# Fitting a minibinder to the ribonuclease VapC

The site on VapC, a ribonuclease from an Acidobacteriota bacterium, poses a problem of mixed chemistry. Greasy side chains lie among charged and polar ones, and a binder has to cover the former without depriving the latter of hydrogen-bond partners.

Target: MSKWGTSGRGHARTSMAMTAGDRLFCDTNVLLSAVDARRALHGHALQVLNVLPNQGVELCVSGQIIREFLAVCTRPVDVNGLGLSIRLAVRNAEAIVERSTILEETRRVTERLLRIAQTAKCTGKQLHDANLVATMQEHGLTRLVTDNLSDFRRFGGVELVDLAHLPASGI

Starting binder, 84 residues: MKKLVTNEEFNEFANKLIDAAEAGDKKGLKEWKEYFEKNKDRFTLDQVYKLLPFLVFIGGGPSGLSKEQKEVKKAIKKVIKEKQ

This is the structural model for those sequences.
Amino acid sequence: MSKWGTSGRGHARTSMAMTAGDRLFCDTNVLLSAVDARRALHGHALQVLNVLPNQGVELCVSGQIIREFLAVCTRPVDVNGLGLSIRLAVRNAEAIVERSTILEETRRVTERLLRIAQTAKCTGKQLHDANLVATMQEHGLTRLVTDNLSDFRRFGGVELVDLAHLPASGI
Amino acid sequence: MKKLVTNEEFNEFANKLIDAAEAGDKKGLKEWKEYFEKNKDRFTLDQVYKLLPFLVFIGGGPSGLSKEQKEVKKAIKKVIKEKQ
């Protein structure tokens, strides 16, 4: 299996510029950083959600991402949640949905997940990441923004955009 | 010294903001802002940060907010600066 992306070149380890027409899948942690001002990458996440769409970047998420977002938003703080009311969590989810394309988790996504899970030797929670990648690939996306790059290195065909290397939006 | 709000009181207060914003209730937004400004010492910095995503996201970013929503956002940002 050949990785013909630029993974072996220095450009993959530097800042990535986003331009009009680019399509970008957003990991759950990006959405969480946008709603939690205490997170180190809060400003970077706001750049993704509030600025990039106005510059013509197509933000993409899936039902999985929205469900994961809502789950963490409403989980108690003492068990690593944000402790938000369901109403406030849903309002933020609606704002995300309003500015993004929702990628459908079709039968073909499931079939791809089953193949990817075996190839990447996924266990436990890694299957959620495998499903994210399967969803992206079935819809022709290659770019994923996340702050947990290591979680996705096991998967081929995904160009990882480091949230930390995008410009920060002030608030 | 004013007593800090409980989490339940905070959530109810945040829900009032959501209600006013969703209804396009200009008077409600102004009243919410005035109460927030008068009672800012009852909220922790953490709680005040939790109000920002509502107005940054829900209004569709910098260009999507009504005048009244922008005024609420400014009030929240001001309190954050004061508490830092």

All structures and outcomes here are computed rather than measured. Each variant is made from the best design so far, the reference, and compared with it. Edited residues always belong to the binder.

## Helix 3 and its neighbours

The starting design has no reliable pose, so its residues have no assignable contacts. The first variant makes Leu52Ser and Phe57Lys in helix 3. Predicted affinity is lower, and the pose remains uncertain. Both edits remove hydrophobic surface, which may matter.

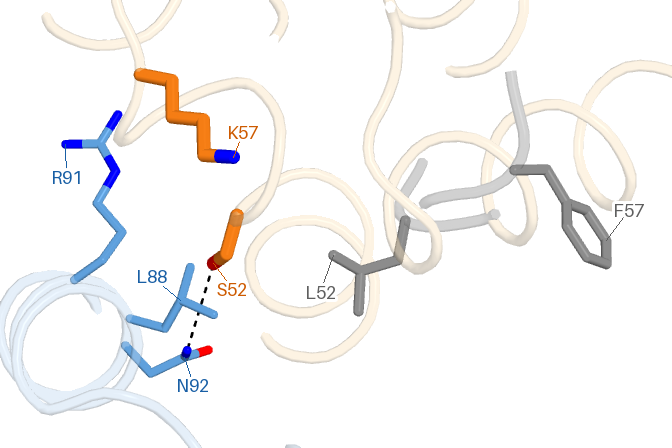
Phe57Lys and Leu52Ser near the target's Leu88, Arg91 and Asn92, with the old binder laid onto the new pose, old side chains gray, new ones orange and target residues blue. In every panel, a dashed line is a polar contact in that particular model; a bond that most other predictions lack is treated as absent in the text.

Phe54Tyr and Val56Leu add a hydroxyl and a methylene to the same helix. Predicted affinity is essentially unchanged, the binder is still not reliably placed, and the reference stays.

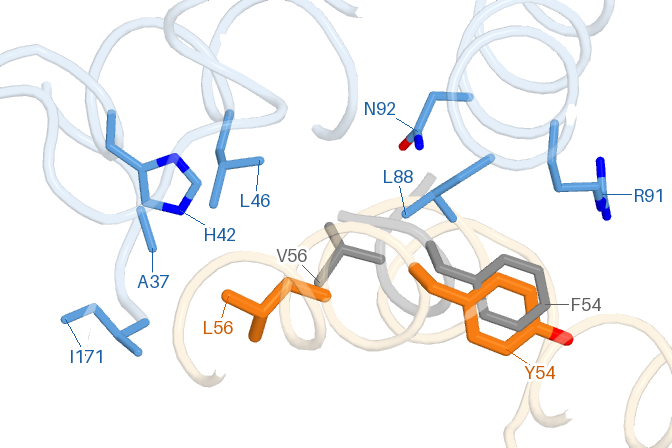
Val56Leu and Phe54Tyr with the target's Ala37, His42, Leu46 and Leu88.

Next come two large indoles, Glu22Trp in helix 1 and Leu52Trp in helix 3. The predicted effect is negative. Added bulk does not settle the pose, so there are no contacts to explain the result.

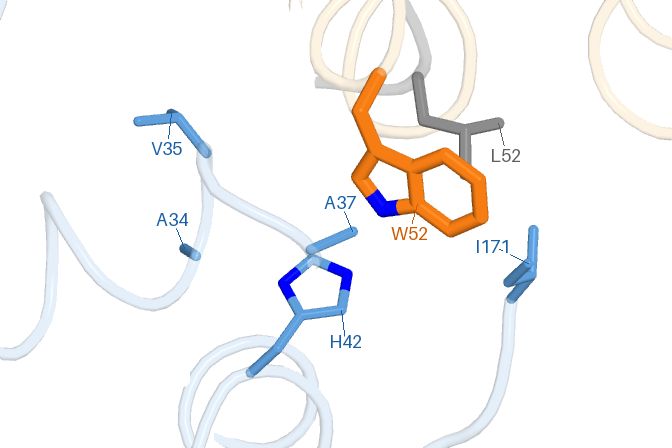
Leu52Trp beside the target's Val35, Ala37 and His42.

Asp19Tyr replaces an acid in helix 1, while Asp46Glu lengthens one in helix 3. The pair is expected to reduce affinity, again without a trustworthy pose.

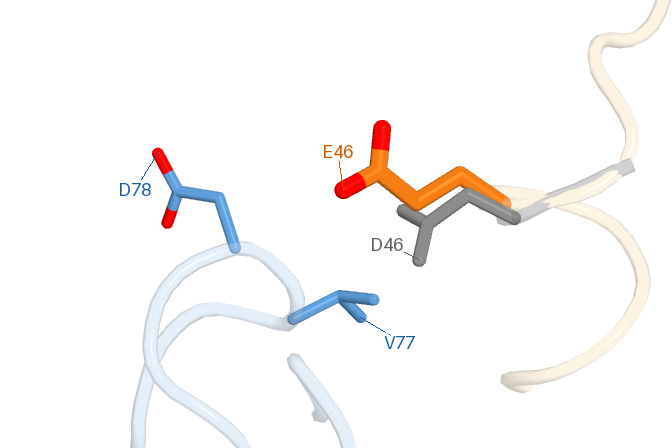
Asp46Glu near the target's Val77 and Asp78, with the old binder laid onto the new pose.

Asp46Val removes that helix 3 charge altogether, alongside the conservative Lys77Arg in helix 4. Predicted affinity is lower, and the pose is still unresolved. Both variants replacing Asp46 have lost ground, although neither isolates it.

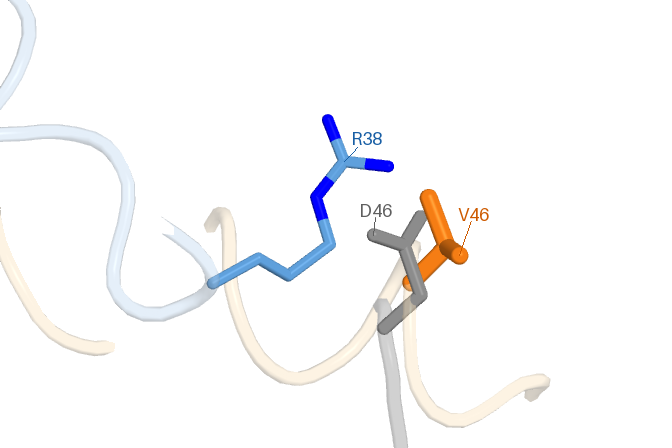
Asp46Val beside the target's Arg38.

Pro53Leu and Phe54His alter adjacent residues in helix 3. Their predicted effect is negative, and with the binder still unplaced the cause is unknown.

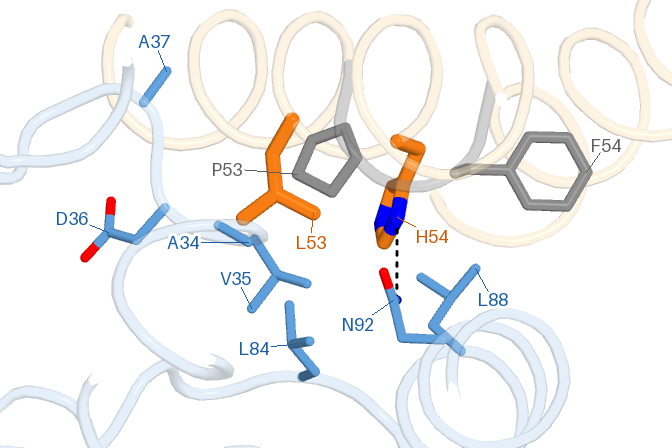
Pro53Leu and Phe54His with the target's Val35, Ala37, Leu84 and Leu88.

## Helices 1 and 3 against the target

Ile18Val trims a methyl group from helix 1, and Phe57Tyr adds a hydroxyl in helix 3. Together they are expected to enhance affinity, and this variant becomes the reference. A credible pose now appears, with Val18 against the target's Arg91 and Tyr57 just grazing its Asn50 and Arg99. Such modest contacts do not explain the gain.

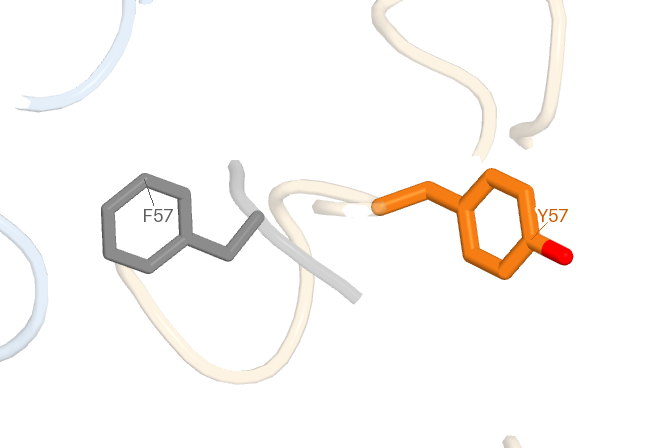
Phe57Tyr, with the old binder laid onto the new pose and no target residue close enough to be drawn.

Asn11Asp is paired with Gly60Pro. Asn11, in helix 1, hydrogen-bonds to the backbone of the target's Gly83 and Ser85 and touches Leu84 and Leu88; Gly60, in a loop, has no steady partner. Predicted affinity is lower. Asp11 bonds to the target's Ser85 and forms a salt bridge with Arg87, but the binder's Asn7 loses its bond to the target's Gly83. Pro60 makes no lasting contact and may restrict a loop that needs glycine's freedom.

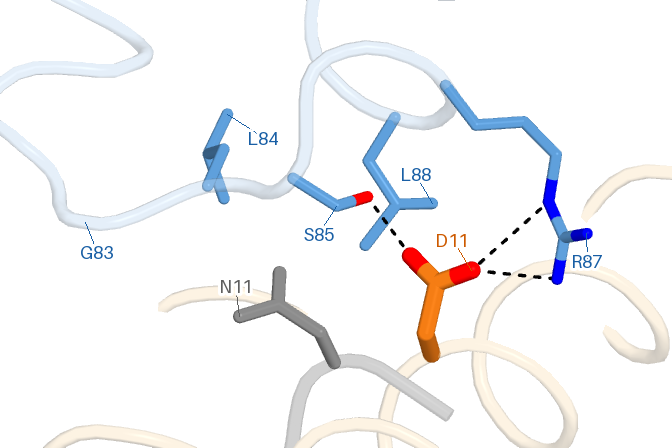
Asn11Asp among the target's Gly83, Ser85, Arg87 and Leu88.

Lys50Trp and Ile58Asp both lie in helix 3. Lys50 rests on the target's Leu82 and bonds to its backbone, despite the like charge of Arg38 nearby, while Ile58 only brushes the target's Ala95. The predicted effect is strongly negative, and the pose becomes unreliable. Tryptophan may not fit where a flexible lysine did, or the aspartate may bring charge too near a nonpolar surface.

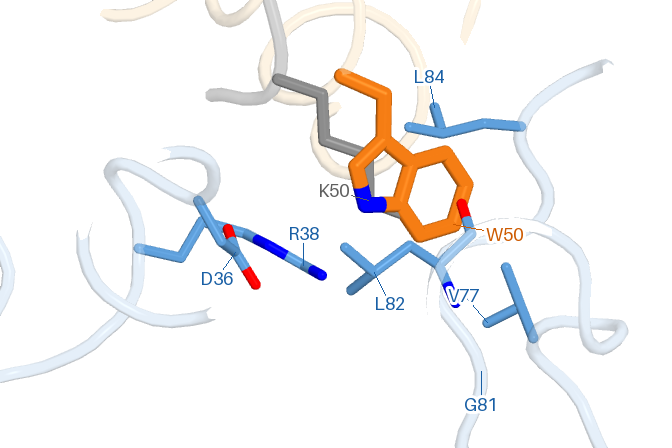
Lys50Trp with the target's Arg38, Leu82 and Leu84.

## The middle of helix 3

Leu52Phe and Pro53Ile enlarge two contact residues. Leu52 lies against the target's Ala37 and Ile171, and Pro53 against its Val35, Asp36, Ala37 and His42. Predicted affinity is lower, and no dependable pose survives. The helix may pass too close to the target here to admit larger side chains.

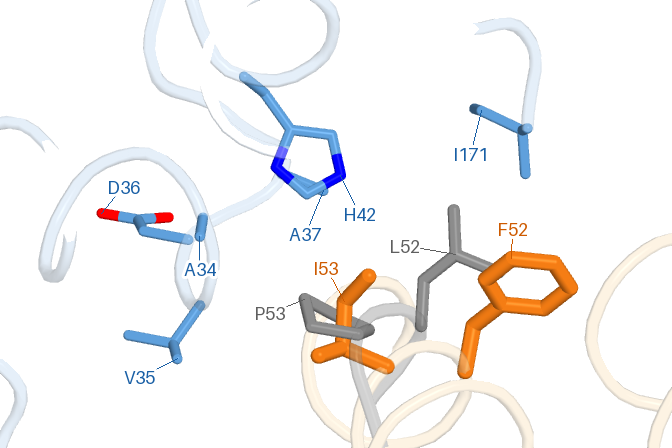
Pro53Ile and Leu52Phe beside the target's Val35, Asp36, Ala37 and His42.

Pro53Leu changes that same proline, now together with Phe54Tyr, where the phenyl ring touches the target's Leu88 and Asn92. This is expected to reduce affinity greatly, and the pose is again lost. Crowding at 53 and a hydroxyl in greasy surroundings at 54 are both plausible causes.

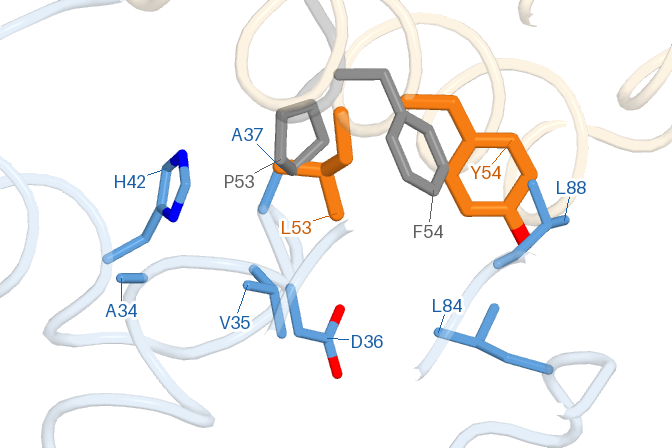
Pro53Leu and Phe54Tyr with the target's Val35, Ala37, Leu84 and Leu88.

Pro53Ser puts a small polar residue against the target's Val35 to Ala37 stretch, and Tyr57Phe removes the hydroxyl from a ring that hardly reaches the target. Predicted affinity is higher, and both edits are carried forward. Ser53 keeps contact with that stretch and hydrogen-bonds to the backbone of Ala37. Phe57 now nestles among the target's Ala34, Val35, Leu46, Leu49, Ala95 and Ile96, and bonds through its backbone to Arg99. Burying the ring probably helps, but the unplaced starting design also had Phe57, so serine may be what lets it settle.

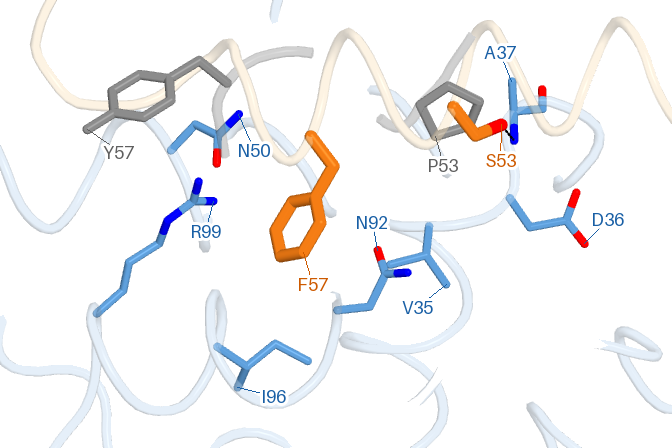
Tyr57Phe and Pro53Ser with the target's Val35, Ala37, Asn50 and Ile96, the old binder laid onto the new pose.

Phe54Tyr now comes with Lys77Met. Phe54 sits on the target's Leu84 and Leu88, and Lys77 hydrogen-bonds to the backbone of its terminal Ile171. Predicted affinity is much lower. Tyr54 touches the same leucines, whereas Met77 has no steady contact. Either the lost bond or a poorly solvated hydroxyl could be responsible. The hydroxyl could only be costly once this patch is engaged, which would fit the neutral result for Tyr54 in the unplaced binder.

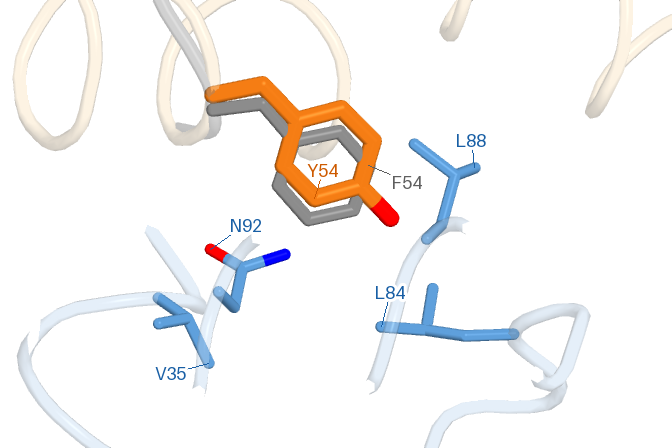
Phe54Tyr with the target's Val35, Leu84, Leu88 and Asn92.

## The rim of the hydrophobic patch

Val18Ile restores the original residue against the target's Arg91. It comes with Val56Glu, at a position whose only link is a backbone hydrogen bond to the target's Asn50. The predicted effect is strongly positive, making this the new reference. Ile18 stays on Arg91, and Glu56 keeps the backbone bond while lying against the target's His42 and hydrogen-bonding to it. The binder's Phe10 and Asn11 also gain contact with the target's Leu88. A carboxylate is a natural partner for histidine, though the edits cannot be credited separately.

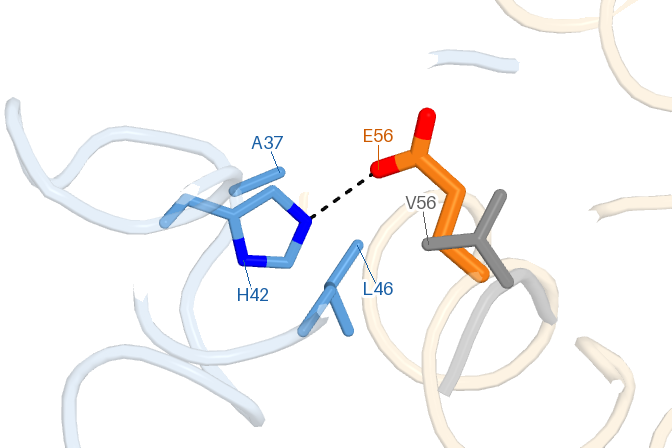
Val56Glu with the target's Ala37, His42 and Leu46.

Phe10Val shrinks the helix 1 residue resting on the target's Leu88, and Glu56Tyr replaces the partner of its His42. The combination is expected to reduce affinity sharply. Val10 no longer makes steady contact. Tyr56 leans on the target's Leu46 and Ile171, without the bonds to His42 and Asn50, and the binder's Asn15 loses its bond to the target's Arg91. The new nonpolar contact apparently cannot repay these losses.

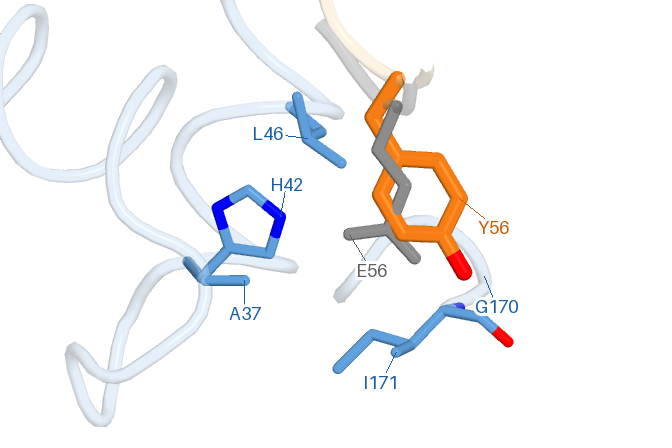
Glu56Tyr with the target's His42, Leu46 and Ile171.

Asn11Asp is tried with Phe43Tyr. Asn11 currently bonds to the target's Ser85 and touches Leu88, while Phe43, in a loop, has no steady contact. The predicted effect is positive, and both edits are kept. Asp11 makes the same contacts as the asparagine, and Tyr43 makes no lasting ones, so the contacts leave the gain unexplained. A negative charge near the target's Arg87 may help, in which case the earlier loss with Asp11 could reflect Pro60 or the different reference.

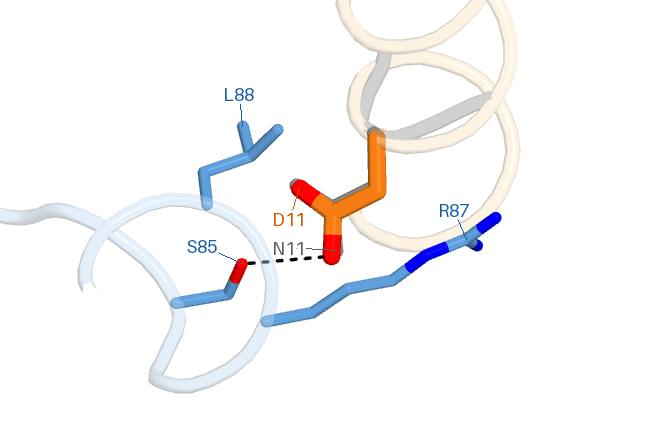
Asn11Asp with the target's Ser85, Arg87 and Leu88.

Ala14Arg and Tyr49Trp enlarge residues that lie on the target's Leu88 and Arg38, respectively. Predicted affinity is far lower. Arg14 still touches Leu88 and Trp49 extends to the target's Ala37, but the binder's Phe10 and Asp11 lose Leu88, and Asp11 loses its bond to Ser85. A long cation near the target's Arg87 and Arg91 may push helix 1 out of place, though the tryptophan could also contribute.

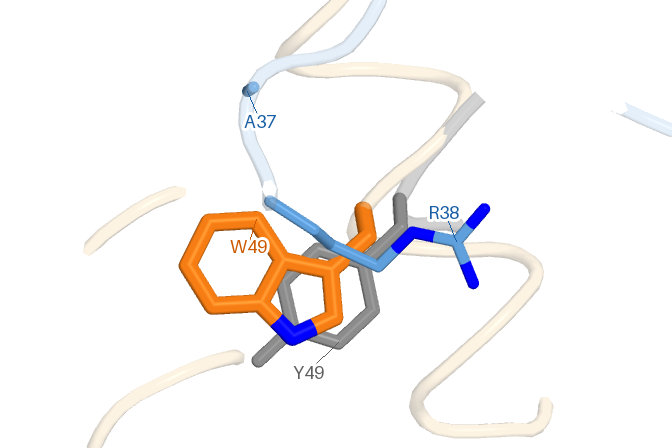
Tyr49Trp beside the target's Ala37 and Arg38.

## The whole interface

The best design is the reference carrying Asn11Asp, Phe43Tyr, Pro53Ser and Val56Glu, with positions 18 and 57 back at their original residues. Its predicted affinity is far higher than at the start, and its interface is confidently modelled.

Best design: MKKLVTNEEFDEFANKLIDAAEAGDKKGLKEWKEYFEKNKDRYTLDQVYKLLSFLEFIGGGPSGLSKEQKEVKKAIKKVIKEKQ

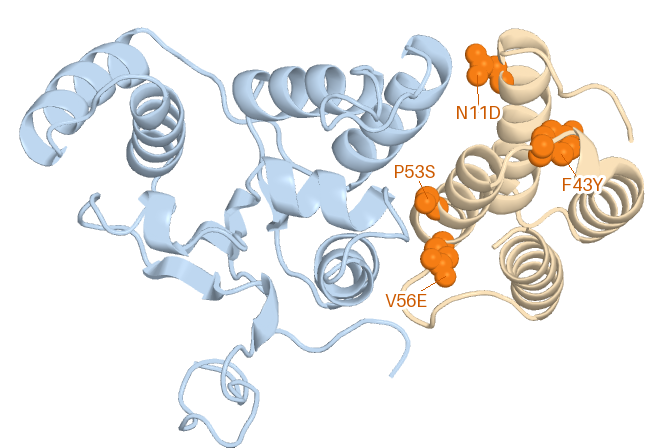
The complex, with the target pale blue, the binder pale orange and side chains that differ from the start as orange spheres.

The predictions favor a nonpolar centre on helix 3, with Phe57 among the target's Val35, Leu46, Leu49 and Ile96, and Phe54 on its Leu84 and Leu88. Beside these, they favor a small hydrogen-bonding residue at 53 for the backbone of the target's Ala37, and glutamate at 56 for its His42.

On helix 1, the favored arrangement has Phe10 and a small Ala14 covering the target's Leu88, with Asp11 bonding to its Ser85. Acidic residues meet the target's arginines in the model: Glu12 pairs with Arg87, Asp19 and Glu22 with Arg91, and Asp46 of helix 3 with Arg38.

Since every variant carries a pair of edits, the cautions are provisional. The predictions argue against bulky residues at binder positions 52 and 53, tyrosine at 54 or 56, arginine at 14, and giving up the lysines at 50 and 77 for nonpolar side chains.